An aspartate on a loop, just ahead of a proline, marked this site, with an arginine and a mostly nonpolar stretch of strand and loop nearby. The target was a nuclear transport factor 2 family protein from Tistrella, possibly one domain of it, and the binder was a 120-residue nanobody.

Target sequence: MSAHPPRLISPAPVIRHWITAVNTGNSEALRACFATDAIVTDGSRTIRGLPSIGAWAAHEIFAPRLSMHPIMGREHDDGSDQLVDMLVDGDIDRTGLPDPLIMTLRFTITGALIARLVITLSQRQ

Starting nanobody: QVQLQESGGGLVQPGGSLRLSCAASGSVSRLLGAGWYRQAPGKQREQVATIRPSGSTNYADSVKGRFTISRDNAKNTVYLQMNSLKPEDTAVYYCNAFALQRDYYPWLSWGQGTQVTVSS

The predicted pose of the binder on its target:
């Protein structure tokens, strides 16, 4: 008998918009979610500012047609960040990656926009 | 709540075929990703096949060309077609899936297992 799943905790509106932009391939909507001086950390890479974030998304999100499905969400203890675990699919090189692929996305929201996004391979269960 | 139930196991001769089913029940709108796993006595559970949200698949080397995973989203059911069965395929087979529900995260659920025995 399976355990009850945790109830959905709705992420901030900008995070929902970001997920929708990814899943619909909408590059303009994705960029609109970020603050002008936002930072994305993706593995060892640091991507700063909207033009670089747009280029990063074109290569890493839209070219491989990524989809992201939230499977768990939580607030950081200090209330400054929201963490979302995502089931990730797409036309990606899976060498050295687990299957299914689960990534933890940590969003720092300032002024209703994403100021920082950190993407890591999930350590959870 | 979501429950997964495997069916279709049984006793079969080497070279035979079986089709396993894994049906999701409860308030499930669709399956996002699913997999089949097996565990023989005294061995660790191993991944046999997965199907991703896009429909792309992955197989263990030991079953490539013989097993096919598929999904029927209208029925919220995942299948494993097993052909050219060998005695070393003998195991309890388990499915898992991320089942999308209203108001709940699509938590990974596991079935209870179905026995497959390949013996002459």
């Amino acid at each position: 008998m399976s355990a009850h799943p945790p109830r959905l905790i709705s992420p901030a509106p900008v995070i929902r918009h970001w997920i929708t932009a990814v899943n619909t391939g909408n590059s303009e909507a994705l960029r609109a979610c970020f603050a002008t001086d936002a930072i994305v950390t993706d593995g060892s890479r640091t991507i700063r500012g909207l033009p670089s974030i747009g280029a990063w998304a074109a290569h890493e999100i839209f070219a491989p047609r990524l989809s992201m499905h939230p499977i768990m969400g939580r607030e950081h203890d200090d209330g400054s960040d929201q963490l979302v675990d995502m089931l990730v699919d797409g036309d990606i090189d899976r060498t050295g990656l687990p299957d299914p692929l689960i990534m933890t996305l940590r969003f720092t929201i300032t002024g209703a926009l994403i100021a920082r996004l950190v993407i890591t391979l999930s350590q959870r269960q | 709540q979501v429950q997964l139930q495997e069916s279709g196991g049984g006793l079969v001769q080497p070279g035979g075929s079986l089709r396993l089913s894994c049906a999701a029940s409860g308030s499930v709108s669709r399956l996002l990703g699913a997999g089949w796993y097996r565990q023989a006595p005294g061995k660790q559970r191993e991944q046999v096949a997965t199907i991703r949200p896009s429909g792309s698949t992955n197989y263990a080397d030991s079953v490539k060309g013989r097993f096919t995973i598929s999904r029927d989203n209208a029925k919220n059911t995942v299948y494993l077609q097993m052909n050219s069965l060998k005695p070393e395929d003998t195991a309890v087979y388990y499915c898992n899936a991320f089942a999308l529900q209203r108001d709940y995260y699509p938590w990974l659920s596991w079935g209870q297992g179905t026995q497959v025995t390949v013996s002459s």

All structures were computed and all outcomes predicted from them, with nothing measured. Numbering runs sequentially along each chain, without an antibody scheme. Replacements were always in the binder, and each candidate was compared with the best so far, the working design.

## Candidate 1: CDR2

Asparagine went in place of Thr50 and tyrosine in place of Arg52. Thr50 had hydrogen-bonded to target Asp99, while Arg52 formed a salt bridge with it and lay against target Asp89 and Arg94. The candidate came out far behind in the prediction. No reliable pose emerged, perhaps because both links to Asp99 were disturbed at once.

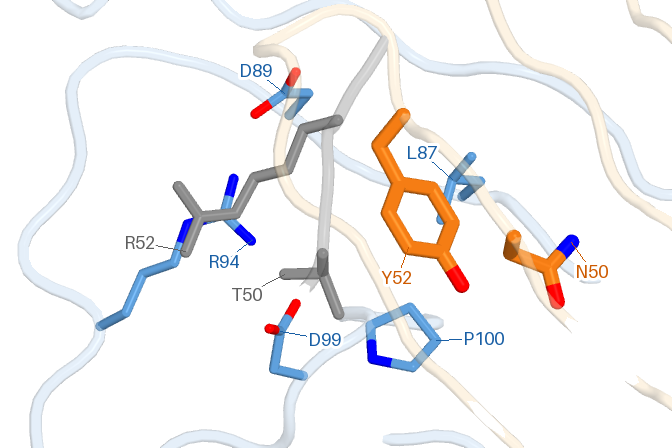
Asn50 and Tyr52 near target Asp89, Arg94 and Asp99, with old side chains gray, new ones orange and target residues blue. Each close-up shows one of several predicted models, with close polar atoms joined by dashes; some don't hold up in repeat predictions, and the text doesn't count them.

## Candidate 2: CDR3

Arginine in place of Gln101, which grazed target Pro5, accompanied alanine in place of Pro106, which rested on target Pro70 and Ile71. The pair was predicted to be strongly deleterious. Its placement was too uncertain to reveal contacts or a cause.

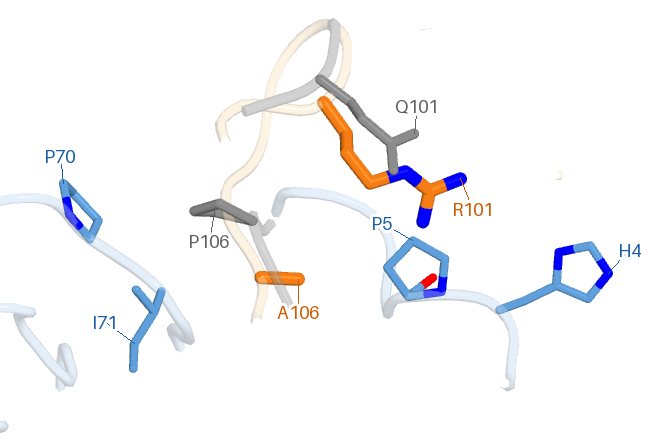
Arg101 and Ala106 laid onto the earlier pose, near target Pro5, Pro70 and Ile71.

## Candidate 3: position 106

Alanine in place of Pro106, the contact for target Pro70 and Ile71, was then tried alone. It too fell far behind in the prediction, without a dependable pose. In this starting design, the rigid proline ring may have held CDR3 in shape.

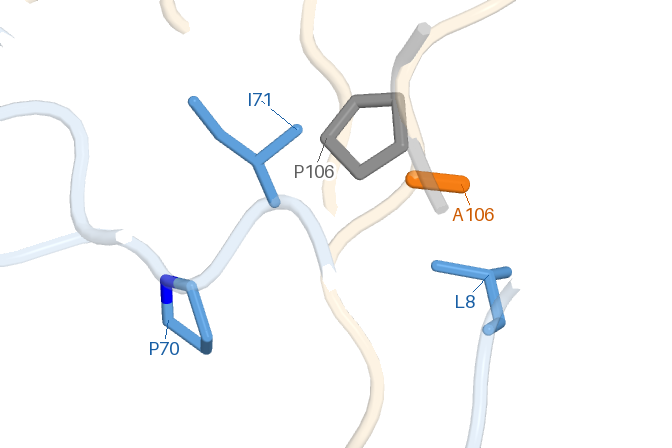
Ala106 near target Leu8, Pro70 and Ile71.

## Candidate 4: CDR3 aromatics

This candidate had arginine in place of Tyr105 and phenylalanine in place of Trp107. Tyr105 had packed and hydrogen-bonded between the target's N-terminal segment and residues 70 to 73, while Trp107 covered target His4 to Pro6. The predicted effect was severely deleterious. The binder found no convincing position, plausibly from lost aromatic packing.

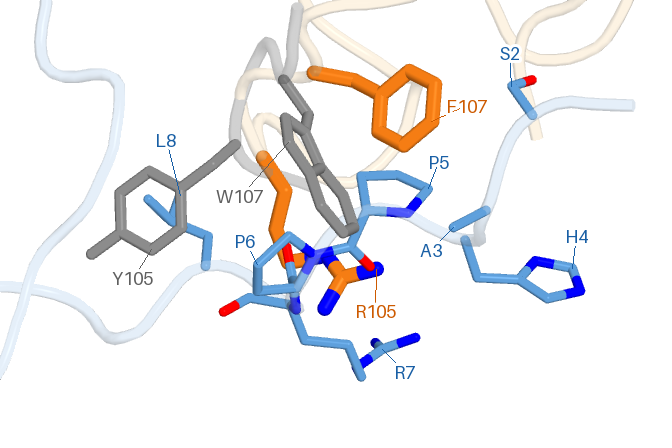
Arg105 and Phe107 laid onto the earlier pose, beside target Ser2 to Leu8.

## Candidate 5: position 33

Tryptophan went in place of Gly33, a CDR1 residue with no stable target contact. It came out far ahead in the prediction and joined the working design. Trp33 packed against target Leu87, Asp99 and Pro100 and hydrogen-bonded to Asp99. The indole probably filled empty space, offering both a nonpolar face and an NH donor. The pose also shifted, moving binder Tyr104 from target Pro5 and Arg7 to Ile9, Pro11 and Pro70.

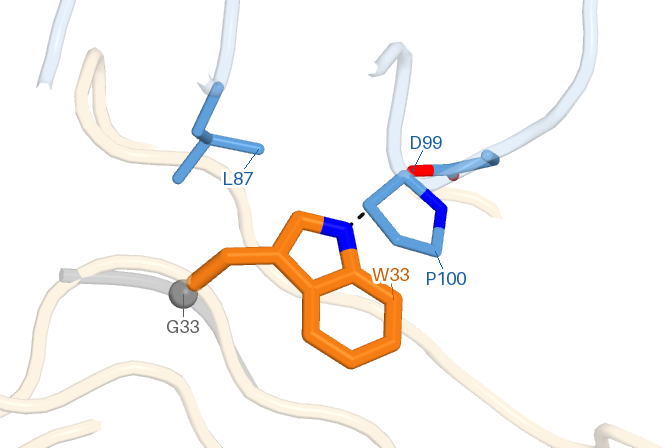
Trp33 with target Leu87, Asp99 and Pro100.

## Candidate 6: positions 52 and 105

Glutamine in place of Arg52, the salt-bridge partner of target Asp99, was paired with phenylalanine in place of Tyr105, now lying on target His69 and Pro70. Together they were predicted to be deleterious. In a shifted pose, Gln52 hydrogen-bonded to Asp99 and Phe105 spread across target Leu8, Ile9 and residues 70 to 73. That packing may not have repaid the lost charge pair.

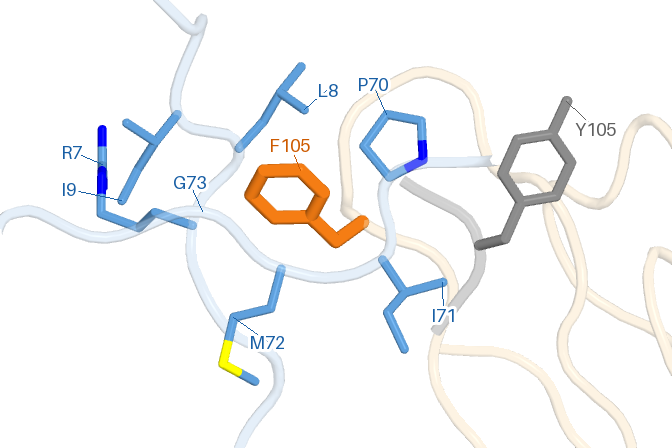
Phe105 near target Leu8, Ile9 and Pro70 to Gly73, with the old binder laid onto the new pose.

## Candidate 7: positions 52 and 104

Tyrosine went in place of Arg52, the counter-charge to target Asp99, and glutamate in place of Tyr104, which spanned target residues 9 to 11 and 70 to 73. The prediction put this candidate far behind. The pose moved, and Tyr52 hydrogen-bonded to Asp99, but Glu104 held no lasting contact. Losing both a salt bridge and broad ring packing was the likely cost.

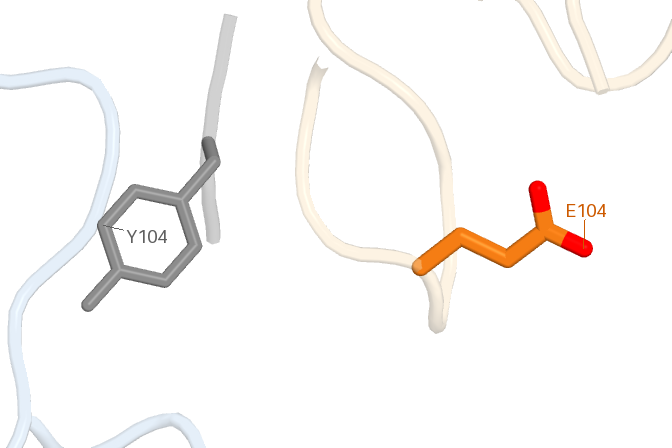
Glu104, with the old binder laid onto the new pose and no target residue close enough to draw.

## Candidate 8: positions 106 and 107

Alanine in place of Pro106 was combined with leucine in place of Trp107. By now the proline only brushed target Ile71, and the tryptophan had no regular partner. The pair was predicted to be beneficial, and both were carried forward. Ala106 made a backbone hydrogen bond with target Pro70, and binder Tyr105 gained packing on target Ile9, Pro11 and Ile71, while Leu107 stayed free. Unlike proline, alanine has a backbone NH to donate. Its different fate from candidate 3 may reflect the pose adopted with Trp33, the accompanying leucine, or both.

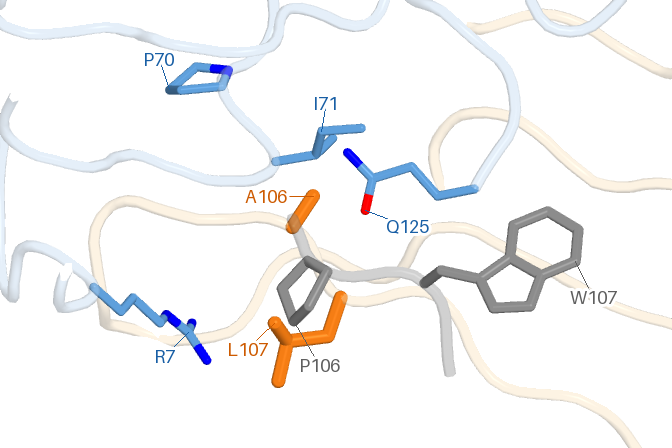
Ala106 and Leu107 near target Arg7, Pro70 and Ile71.

## Candidate 9: positions 58 and 98

Phenylalanine went in place of Asn58, at the fringe of target Asp99, and leucine in place of Phe98, which sat on target Ile71, Leu87, Pro100 and Ile102. The combination was predicted to be neutral and was not kept. Phe58 remained peripheral, while Leu98 retained Ile71 and Leu87, perhaps enough of that nonpolar patch.

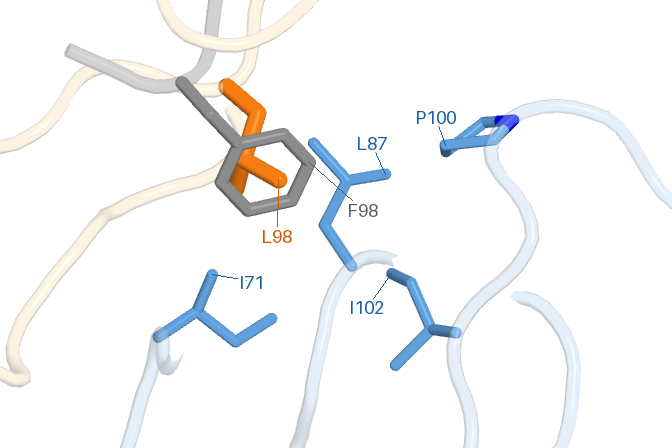
Leu98 with target Ile71, Leu87, Pro100 and Ile102.

## Candidate 10: position 32

Threonine was tried in place of Leu32, which leaned on target His69 and Leu87. It came out level in the prediction, so leucine stayed. Thr32 scarcely reached Leu87, suggesting that this packing contributed little.

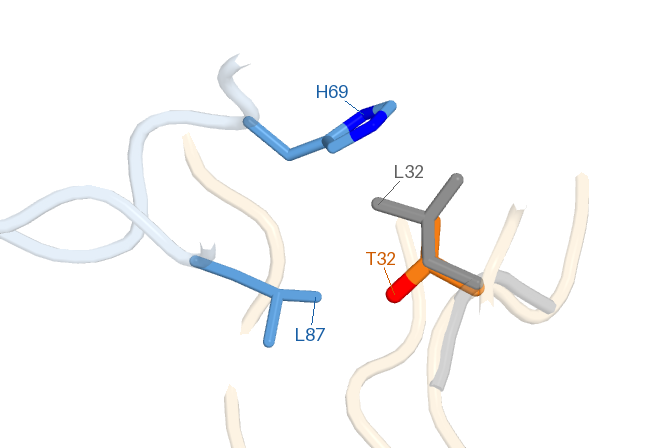
Thr32 near target His69 and Leu87.

## Candidate 11: position 50

Leucine went in place of Thr50, whose contact with target Asp99 included a hydrogen bond. The replacement was predicted to be deleterious. Leu50 still touched Asp99 but had no polar group to offer, probably leaving the carboxylate less well satisfied.

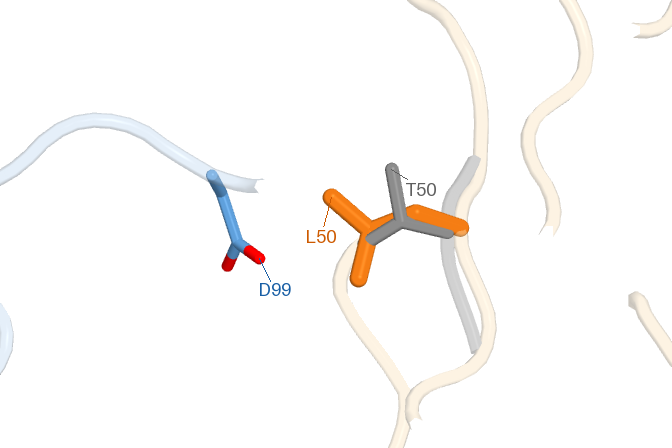
Leu50 beside target Asp99.

## Candidate 12: position 52

Asparagine went in place of Arg52, which bridged to target Asp99 while sitting near the like charge of target Arg94. This candidate came out behind in the prediction. Asn52 reached only target Asp89, so the salt bridge apparently mattered more than any repulsion from Arg94.

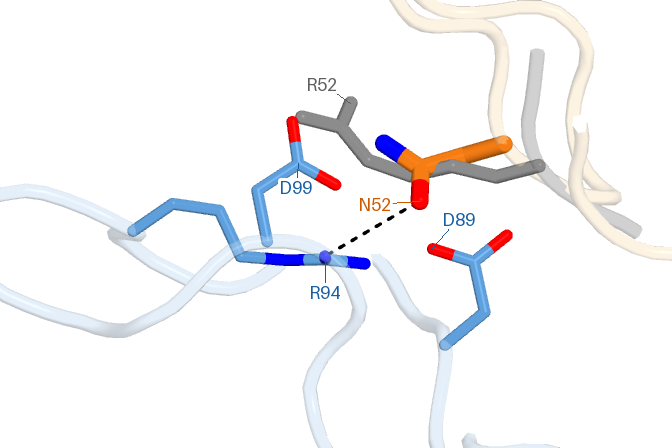
Asn52 with target Asp89, Arg94 and Asp99.

## Candidate 13: positions 52 and 106

Aspartate in place of Arg52, the partner of target Asp99, came with glycine in place of Ala106, whose backbone bonded to target Pro70. A large deleterious effect was predicted. No trustworthy pose remained. An acid facing two target aspartates could have been repelled, and glycine could have loosened CDR3.

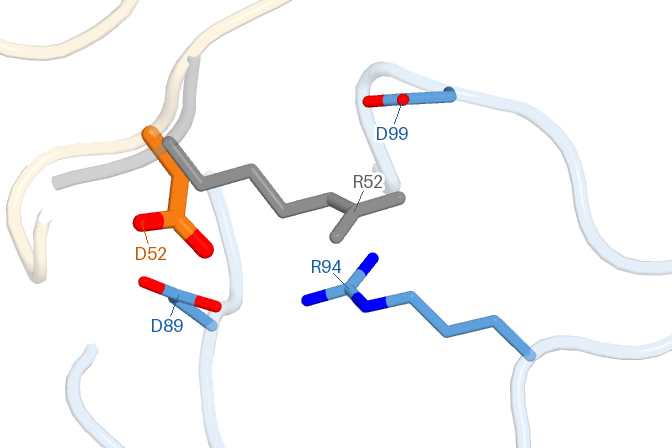
Asp52 laid onto the earlier pose, near target Asp89, Arg94 and Asp99.

## Candidate 14: positions 32 and 52

Phenylalanine went in place of Leu32, on target His69 and Leu87, and asparagine in place of Arg52, the bridge to target Asp99. In the prediction, the pair landed far behind. Phe32 additionally reached target Asp89, but the salt bridge vanished and binder Pro53 left target His69. As asparagine alone had cost less, the ring may have crowded its neighbors.

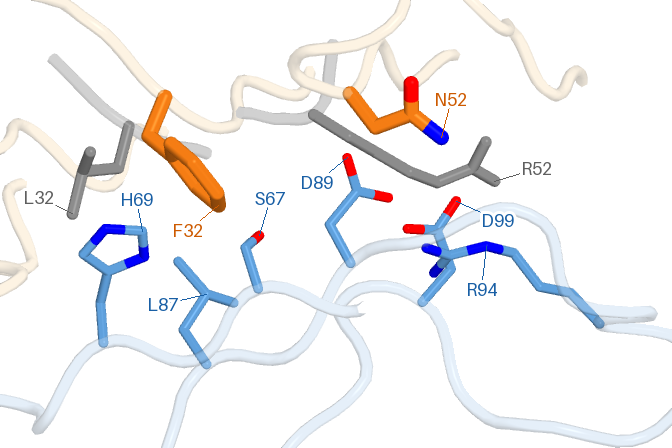
Phe32 and Asn52 with target His69, Leu87, Asp89, Arg94 and Asp99.

## Candidate 15: positions 32 and 105

Tyrosine in place of Leu32, which touched target His69 and Leu87, joined phenylalanine in place of Tyr105. That tyrosine had hydrogen-bonded to the target's Leu8 backbone and packed along residues 8 to 11 and 70 to 73. The changes were predicted to be deleterious. Tyr32 added a hydrogen bond to target Ser67, but Phe105 kept only target Pro70 and Met72, a retreat that may have outweighed the gain.

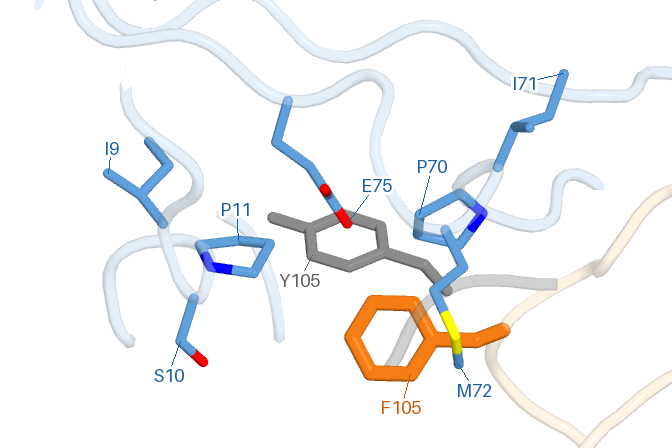
Phe105 among target Ile9 to Pro11 and Pro70 to Met72.

## Candidate 16: positions 50 and 52

Histidine went in place of Thr50 and lysine in place of Arg52, altering two partners of target Asp99. The candidate finished far behind in the prediction. His50 preserved a hydrogen bond, but Lys52 made no salt bridge while remaining near target Arg94, and binder Gln47 lost its bond to the Asp99 backbone. Positive charge seemed insufficient without the right geometry.

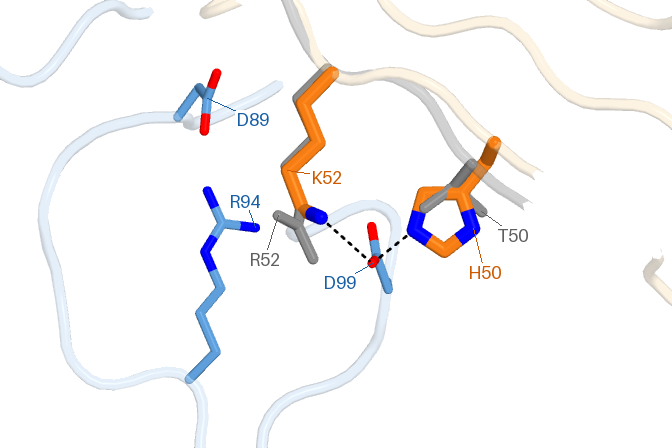
His50 and Lys52 with target Asp89, Arg94 and Asp99.

## Candidate 17: position 106

Valine was put in place of Ala106, which shared a backbone hydrogen bond with target Pro70. It was predicted to be deleterious. Val106 lost steady contact, and binder Tyr105 slipped off target Ile9, Ile71 and Gly73. The branched side chain probably hindered the backbones' close approach.

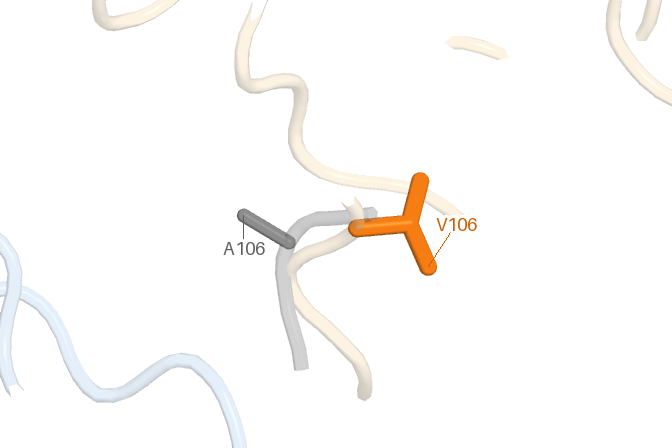
Val106, with the old binder laid onto the new pose and no target residue near enough to draw.

## Candidate 18: positions 98 and 108

Tyrosine went in place of Phe98, on target Ile71, Leu87, Pro100 and Ile102, and glutamate in place of Leu108, which had no consistent contact. The pair came out ahead in the prediction, and both were kept. Tyr98 held all but Ile102, and Glu108 stayed unengaged. Binder Gln101 gained target Met72, while Ala106 added packing on Ile71 and a backbone bond to Met72. CDR3 may have seated better, though neither replacement's own contacts explained the gain.

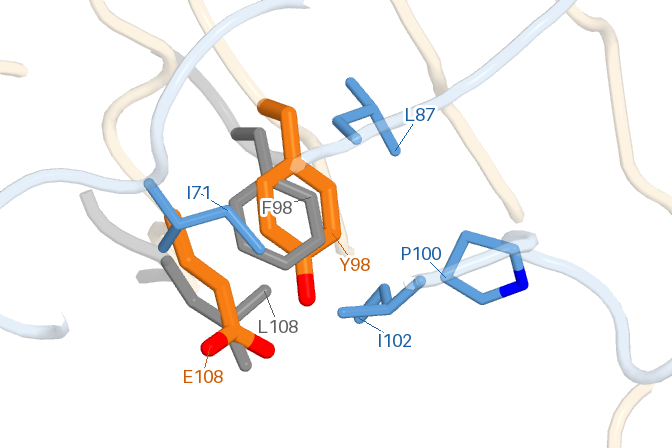
Tyr98 and Glu108, with target Ile71, Leu87, Pro100 and Ile102.

## What the predictions favored

Candidate 18 was the best overall, far ahead of the start in the prediction and with a confidently modeled interface. It carried the replacements Trp33, Tyr98, Ala106, Leu107 and Glu108.

Final sequence: QVQLQESGGGLVQPGGSLRLSCAASGSVSRLLWAGWYRQAPGKQREQVATIRPSGSTNYADSVKGRFTISRDNAKNTVYLQMNSLKPEDTAVYYCNAYALQRDYYALESWGQGTQVTVSS

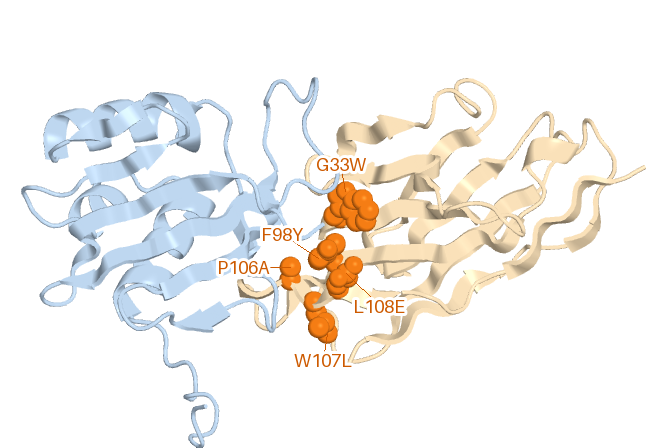
The final complex, with the target pale blue, the binder pale orange and side chains differing from the start as orange spheres.

The predictions favored surrounding target Asp99 with polar partners: arginine at binder position 52, threonine at 50, tryptophan at 33 and the framework's Gln47, with Ser54 bonding to target Asp89. The nonpolar patch around target Leu87 and Pro100 suited Trp33 and a hydrophobic or aromatic side chain at 98. Once Trp33 was present, the predictions favored a small alanine at 106, its backbone paired with target Pro70 and Met72. Tyrosines remained at 104 and 105, the first ending against target Arg16, Ile19 and Pro70, the second against Pro70 and Met72.

Binder position 32 tolerated a smaller residue. The predictions argued against replacing Arg52, putting a nonpolar residue at 50 or branching at 106, and, from paired replacements only, against rings at 32 or replacing either of those tyrosines.